The surface covered by the binder was a largely helical stretch near the C-terminus of a DUF1659 domain-containing protein from the Terrabacteria group. It mixed hydrophobic and acidic side chains, with a short loop between the helices. The binder was a nanobody of 118 residues, numbered here sequentially along the chain, as is the target.

Target sequence: MGKMQLLFSNEVTLDDNRSMRLEYKITENLKADSGEPYYGIQIAKYLGNNVEIDEIKGISYSKDKVEAIIKILYENVVTPISMVEIIDDLITLEAV

Starting nanobody: EVQLQASGGGLVQPGGSLRLSCAASGITLDNYLVSWYRQAPGKQREVVATILPNGEKFYQDSVEGRFTISRDMAKNTVYLQMNSLKPEDTAVYFCNAKNLRNPAIEYWGQGTQVTVSS

Folding the sequences together gives this model.
């Protein structure tokens, strides 16, 4: 069973004066073959009546490393559409 | 028109230093992830260093401790200081800017050649 915890939220006023709200969540899922927890990231974006959500379910067995990635995403206002590419870049450079 | 102007390449001896510059016009880099990539002959292009809008910096293992990425927002320019250069660092270096809110908005500079040879 997956768990989800909100770590950060952000509200950004866009150039057209619309308000974009972002929620950054850590997720926990169990490996099917071992039962060992591993951690992922979900970002939700709320803009007007629209909701965009993207998620990577399994990034690392280290909760601390995934939380560090989420903090970077939050501080740089990363959105769901860019999440996967940015996370891939950070992992490739061993940023966490 | 958005342009990334990469410069600063050249021929150096092993152990030498070079400083690459990537000057941006048409955008401000405050919403962009800026990276240096390199491509050696016959190899795939690889990311070398990245700087985020909040100033955080990340490096490929093979260059960490030798290369330093930095940013001057007043000049809208990102730098790559390359120290202790090795023949393995020989490549064409490219700068790249990717919009953190919309990754379809991505720009590439032209390459600058770095050659490390004794």
């Amino acid at each position: 069973m997956g768990k989800m915890q909100l770590l950060f939220s952000n509200e950004v006023t866009l150039d057209d004066n619309r308000s974009m709200r972002l929620e950054y969540k850590i997720t926990e899922n169990l490996k099917a073959d071992s039962g060992e927890p591993y951690y992922g990231i979900q970002i939700a974006k709320y803009l007007g009546n629209n909701v965009e959500i993207d998620e990577i379910k399994g990034i690392s067995y280290s909760k601390d490393k995934v939380e560090a990635i989420i903090k970077i995403l939050y501080e740089n206002v990363v959105t769901p559409i860019s999440m996967v590419e940015i996370i891939d870049d950070l992992i490739t450079l061993e940023a966490v | 028109e958005v342009q990334l102007q990469a410069s600063g390449g050249g021929l150096v001896q092993p152990g030498g230093s070079l400083r690459l510059s990537c000057a941006a016009s048409g955008i401000t880099l405050d919403n962009y992830l800026v990276s240096w990539y390199r491509q050696a002959p016959g190899k795939q292009r690889e990311v070398v260093a990245t700087i985020l809008p909040n100033g955080e910096k990340f490096y490929q293992d093979s260059v960490e401790g030798r290369f330093t990425i930095s940013r001057d927002m007043a000049k809208n320019t990102v730098y790559l200081q390359m120290n202790s250069l090795k023949p393995e660092d020989t490549a064409v270096y490219f700068c790249n800017a990717k919009n953190l809110r919309n990754p379809a908005i991505e720009y590439w500079g032209q390459g600058t050649q770095v050659t490390v040879s004794s």

Every structure was predicted, and every verdict on binding was computed from those models rather than measured. Each variant carried one swap and was compared with the template, meaning the best design up to that point.

## Variant 1: position 58

After p.Phe58Ile in CDR2, the binder was predicted to bind more loosely. The phenylalanine ring had rested against the target's Ile72, Leu90, Leu93 and Ala95, a hydrophobic patch. The variant could not be placed reliably on the target, so we could only infer that a smaller, branched side chain made a poor substitute.

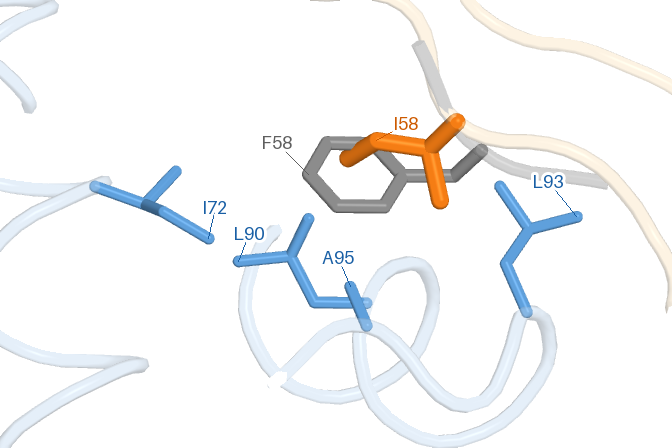
The p.Phe58Ile swap near target Ile72, Leu90, Leu93 and Ala95, with the old side chain gray, the new one orange and target residues blue. In every panel, a dashed line is a polar contact in that particular model; only those that persist from model to model count as bonds in the text.

## Variant 2: position 56

The model suggested that p.Glu56Asp, also in CDR2, left affinity higher than before, and this became the template. Both acids sat near the target's Glu75, so the clash of like charges remained. The shorter aspartate may have eased it, but the contacts did not establish that. Elsewhere, the binder's Arg101 lost its packing against target Thr79.

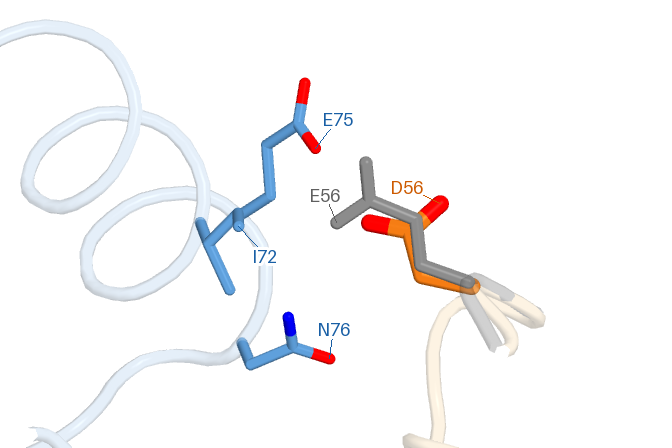
The p.Glu56Asp swap with target Ile72, Glu75 and Asn76.

## Variant 3: position 58

For p.Phe58Ala, the predicted call was reduced binding. A lone methyl group replaced the ring that had covered target Ile72, Leu90, Leu93 and Ala95, and again no trustworthy arrangement emerged. Presumably alanine buried too little of that patch.

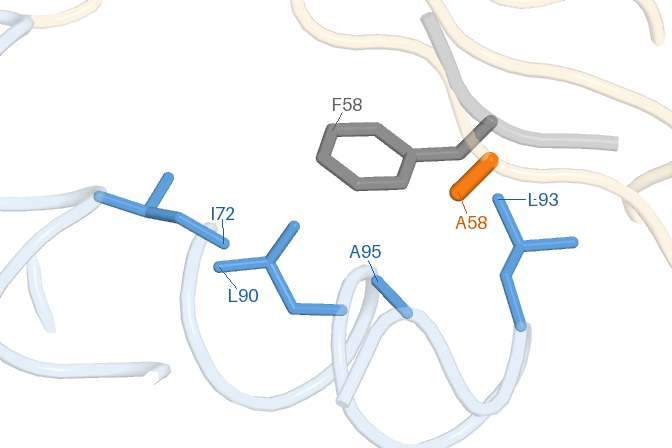
The p.Phe58Ala swap with target Ile72, Leu90, Leu93 and Ala95.

## Variant 4: position 103

Within CDR3, p.Pro103Ala strongly favored predicted binding and was carried forward. Proline had leaned on the target's Ile81, Ser82 and Glu85. Alanine kept the Ser82 and Glu85 contacts and added a backbone hydrogen bond to Ser82. In the binder, Asn99 also gained a backbone bond to Ser82, while Lys98 reached target Ile86 and Leu100 reached Val78. Proline has no backbone NH and restricts the chain, so removing it plausibly supplied a donor and let the loop settle.

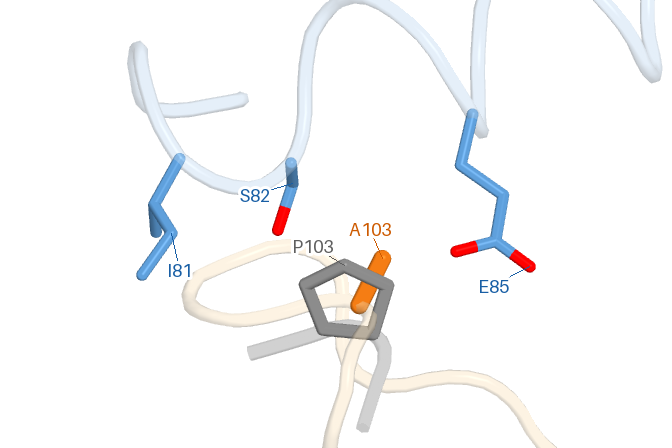
The p.Pro103Ala swap with target Ile81, Ser82 and Glu85.

## Variant 5: position 53

After p.Pro53Asp in CDR2, the modelled binder held on more loosely. Proline had only grazed the target's Asn76, and aspartate made a backbone hydrogen bond to it. However, the binder's Leu100 lost its contact with Val78 and its backbone bond with Thr79. The proline may have mattered more for loop shape than for direct contact.

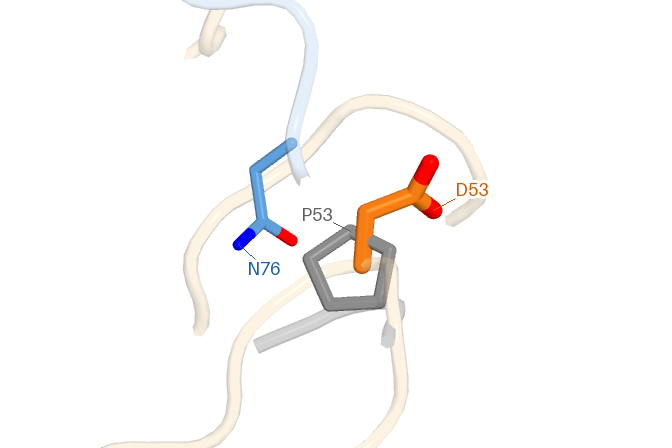
The p.Pro53Asp swap with target Asn76.

## Variant 6: position 33

The model put affinity lower with p.Leu33Tyr in CDR1. Leucine had touched the target's Ile86. Tyrosine did too, and also lay against Asp89 and hydrogen-bonded to it. But the binder's Lys98 and Leu100 both lost Ile86, with Leu100 picking up Asn76. The rigid ring seemed to crowd its CDR3 neighbors off a useful hydrophobic contact.

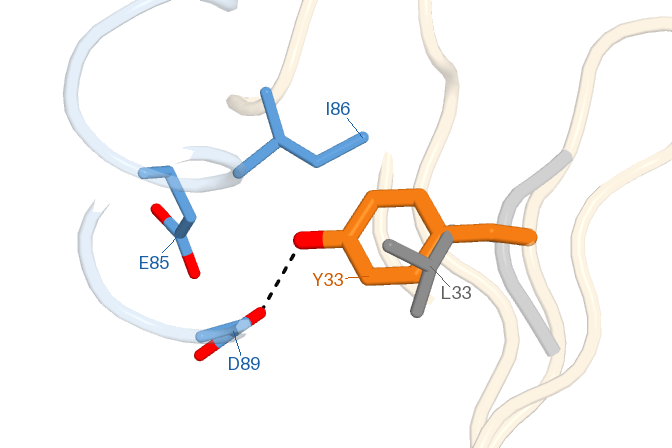
The p.Leu33Tyr swap with target Glu85, Ile86 and Asp89.

## Variant 7: position 103

For p.Ala103Gln, the prediction was sharply reduced binding. Alanine had nestled against target Ser82 and Glu85, whereas glutamine lay against Lys45 and Ile81 and gave up the backbone bond to Ser82. The binder's Lys98 lost its salt bridge with Glu85, and Leu100 and Arg101 lost hydrogen bonds to Ser82 and Asn76, respectively. A little new packing appeared elsewhere, but the longer side chain apparently could not fit without shifting the binder.

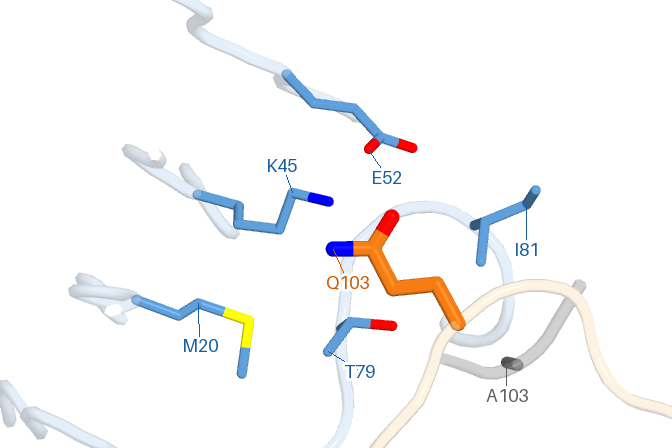
The p.Ala103Gln swap, with the old binder laid onto the new pose, near target Met20, Lys45, Glu52, Thr79 and Ile81.

## Variant 8: position 58

Within the binding region, p.Phe58Trp strongly disfavored computed binding. Tryptophan touched the same target residues as phenylalanine: Ile72, Leu90, Leu93 and Ala95. The losses lay farther off, where the binder's Asn54 gave up its packing and backbone bond with Asn76, and Lys98 its salt bridge with Glu85. The larger ring may have nudged the partners out of register.

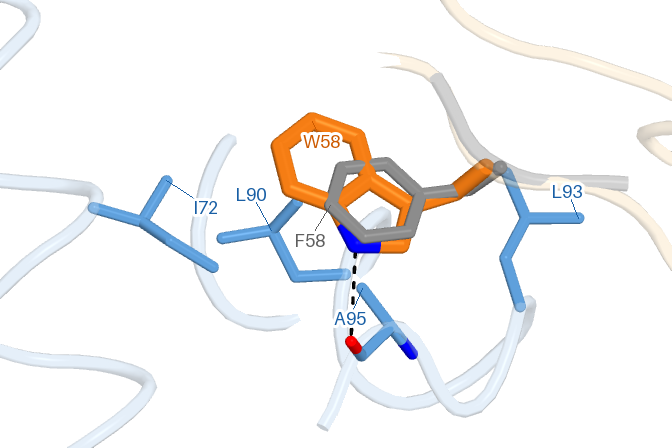
The p.Phe58Trp swap with target Ile72, Leu90, Leu93 and Ala95.

## Variant 9: position 53

After p.Pro53Lys, the binder was expected to bind far more loosely. A long, positively charged side chain replaced the proline that had brushed target Asn76. The placement of this variant was too uncertain to interpret, but adding positive charge near an acidic surface evidently did not guarantee a gain.

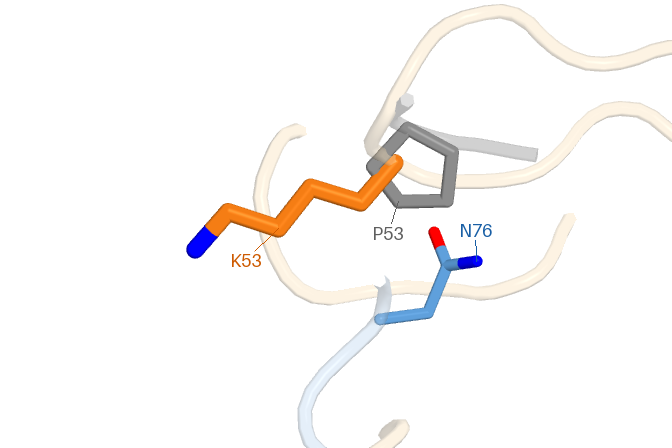
The p.Pro53Lys swap with target Asn76.

## Variant 10: position 58

The model suggested that p.Phe58Gly left affinity much lower. With no side chain, the position lost target Ile72 and Leu90 and only skimmed Leu93 and Ala95. The binder's Leu100 also lost its backbone bond with Thr79. Uncovering the hydrophobic patch was the likely cost.

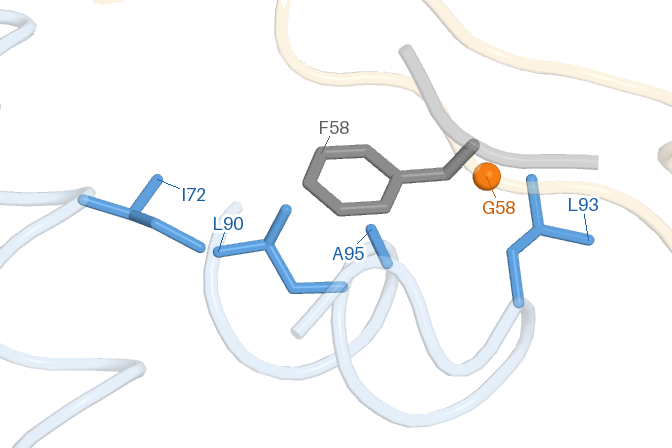
The p.Phe58Gly swap with target Ile72, Leu90, Leu93 and Ala95.

## Variant 11: position 101

For p.Arg101Thr in CDR3, the predicted call was a large drop in binding. Threonine kept the packing against target Val77 and Thr79 and the backbone bond to Thr79, but lost arginine's hydrogen bonds to the backbone of Asn76 and Val77. The binder's Asn54 lost its bond to Glu75 and its packing with Asn76, and the Lys98 salt bridge to Glu85 broke, although framework Val47 gained target Thr92. Arginine's reach and hydrogen-bond donors probably steadied the wider interface.

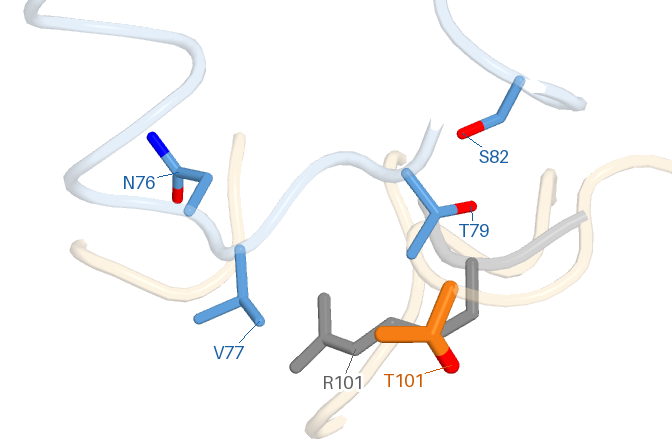
The p.Arg101Thr swap with target Asn76, Val77, Thr79 and Ser82.

## Variant 12: position 53

Within CDR2, p.Pro53Gly had a roughly neutral influence on predicted binding, so the template stayed. Glycine turned proline's faint touch on target Asn76 into a backbone hydrogen bond. The binder's Asn54 and Leu100 gained contacts with Asn76, and Arg101 a backbone bond to Ser82, but Leu100 lost Val78, Thr79 and Ile86. Gains and losses appeared to cancel.

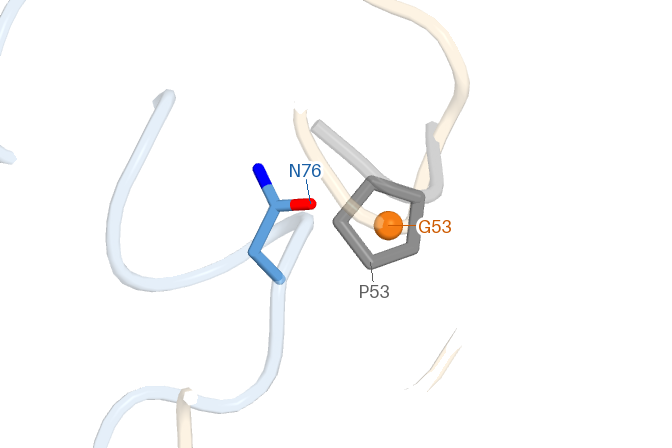
The p.Pro53Gly swap with target Asn76.

## Variant 13: position 99

After p.Asn99Asp in CDR3, the binder was predicted to bind less tightly. The backbone bond to target Ser82 survived, but the neighboring Lys98 lost its packing against target Ile86. Extra negative charge may have been unwelcome near this acidic helix, though the contacts showed no direct repulsion.

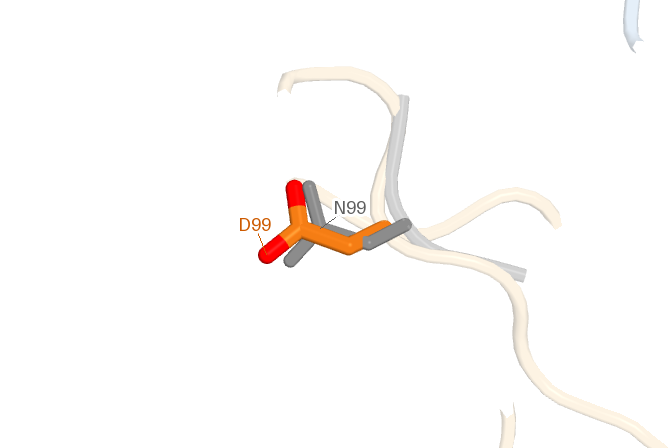
The p.Asn99Asp swap, with no target residue close enough to be drawn.

## Variant 14: position 33

The model suggested that p.Leu33Met raised affinity, and this became the template. Methionine kept leucine's contact with target Ile86 and extended to Asp89, with no losses elsewhere. Tyrosine had reached Asp89 too, but the slim, flexible methionine could apparently do so without displacing CDR3.

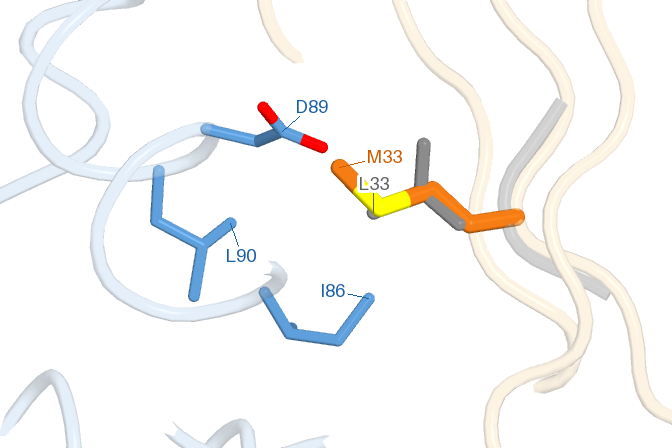
The p.Leu33Met swap with target Ile86, Asp89 and Leu90.

## Variant 15: position 104

For p.Ala104Ser in CDR3, the prediction was essentially no change in binding, and the swap was not kept. Alanine had made no consistent contact, and serine only brushed target Glu85. At the rim of the interface, the added hydroxyl seemed to have little to do.

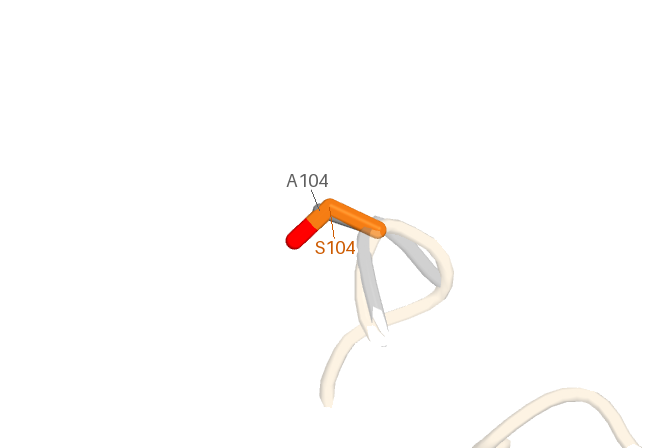
The p.Ala104Ser swap, with no target residue close enough to be drawn.

## Variant 16: position 106

Also within CDR3, p.Glu106Gln was about neutral for computed binding and was not adopted. It replaced a like-charge encounter with target Glu85 by a hydrogen bond. That looked favorable chemically, and the contacts did not explain why it brought no clear gain.

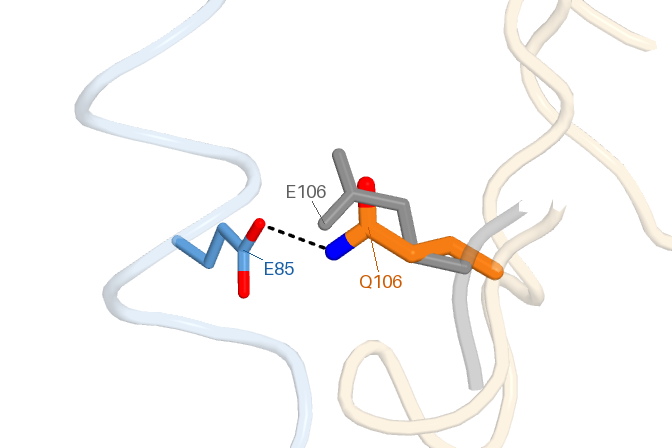
The p.Glu106Gln swap with target Glu85.

## Variant 17: position 53

After p.Pro53Gly, now on the template carrying Met33, the modelled binder held on more loosely. Glycine again made a backbone bond to target Asn76, and the binder's Asn54 and Leu100 gained contacts there. Leu100 again lost Val78 and Ile86, and this time Arg101 lost its hydrogen bond to the Val77 backbone. That may have tipped a trade that had been even before.

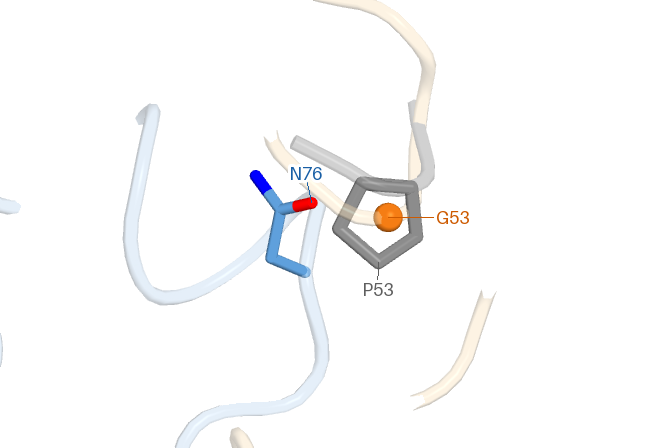
The p.Pro53Gly swap with target Asn76.

## Variant 18: position 58

On the same template, the model suggested that p.Phe58Trp left affinity far lower. Tryptophan kept the contacts with target Ile72, Leu90, Leu93 and Ala95, and added a hydrogen bond to the Ala95 backbone. Nothing was lost elsewhere, so the contacts did not account for the drop, although it echoed the earlier tryptophan result.

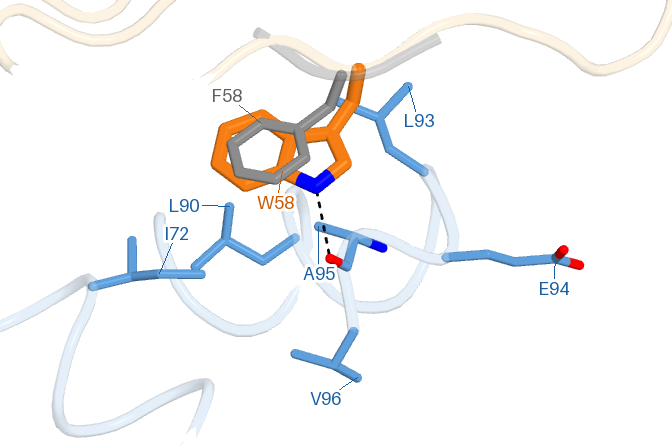
The p.Phe58Trp swap with target Ile72, Leu90, Leu93, Glu94, Ala95 and Val96.

## Variant 19: position 57

For p.Lys57Thr in CDR2, the predicted call was about the same binding, so the template stood. Neither side chain made a lasting contact with the target, which probably explained the indifference.

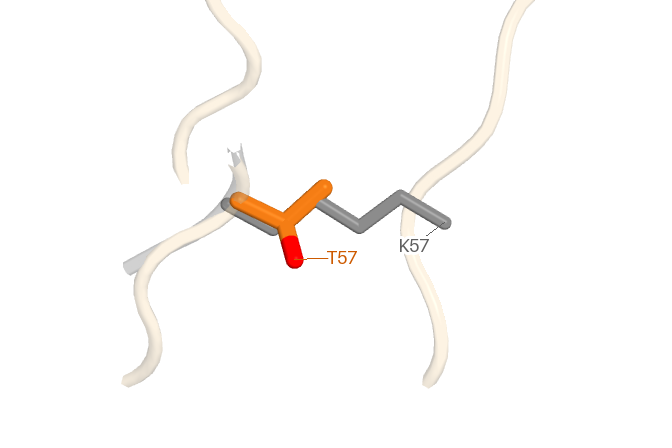
The p.Lys57Thr swap, with no target residue close enough to be drawn.

## The final design and the target's preferences

The best design was variant 14, carrying p.Glu56Asp, p.Pro103Ala and p.Leu33Met. It was predicted to bind far better than the starting nanobody, and its interface was modelled with confidence.

Final sequence: EVQLQASGGGLVQPGGSLRLSCAASGITLDNYMVSWYRQAPGKQREVVATILPNGDKFYQDSVEGRFTISRDMAKNTVYLQMNSLKPEDTAVYFCNAKNLRNAAIEYWGQGTQVTVSS

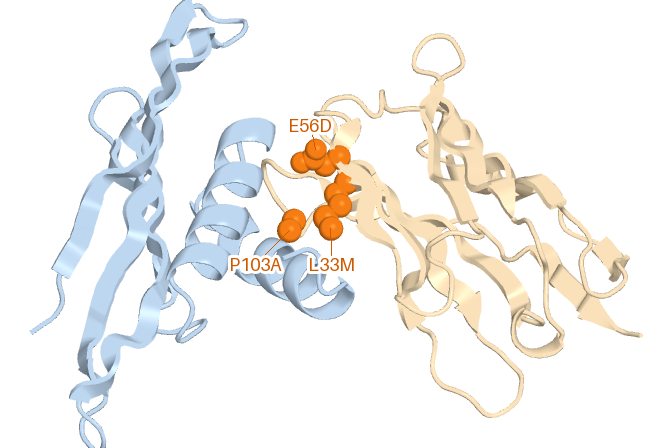
The whole final complex, with the target pale blue, the binder pale orange and the side chains that differ from the start as orange spheres.

Over the target's Ile72, Leu90, Leu93 and Ala95, the predictions favored phenylalanine at binder position 58, ahead of every smaller or larger replacement tried. Along the target's Asn76 to Thr79, they favored the long, hydrogen-bonding Arg101 over threonine. Against Ser82 and Glu85, position 103 did best with alanine, which was small and left the backbone free to bond. Over Ile86 and Asp89, position 33 did best with flexible, hydrophobic methionine. Near Glu75, aspartate at position 56 was preferred to glutamate, and no replacement improved on Pro53.

The binder's Lys98, paired with target Glu85 and Asp89, also looked worth preserving, as did Leu100 against Val78 and Ile86 and Asn54 against Glu75 and Asn76. None was swapped, but their contacts often slipped in weaker variants. Positions 57, 104 and 106 tolerated the swaps tried without gaining from them.

The predictions argued against bulk at binder positions 33 and 103, charge at 53, an acid at 99, and a new hydrogen bond bought at the expense of existing packing.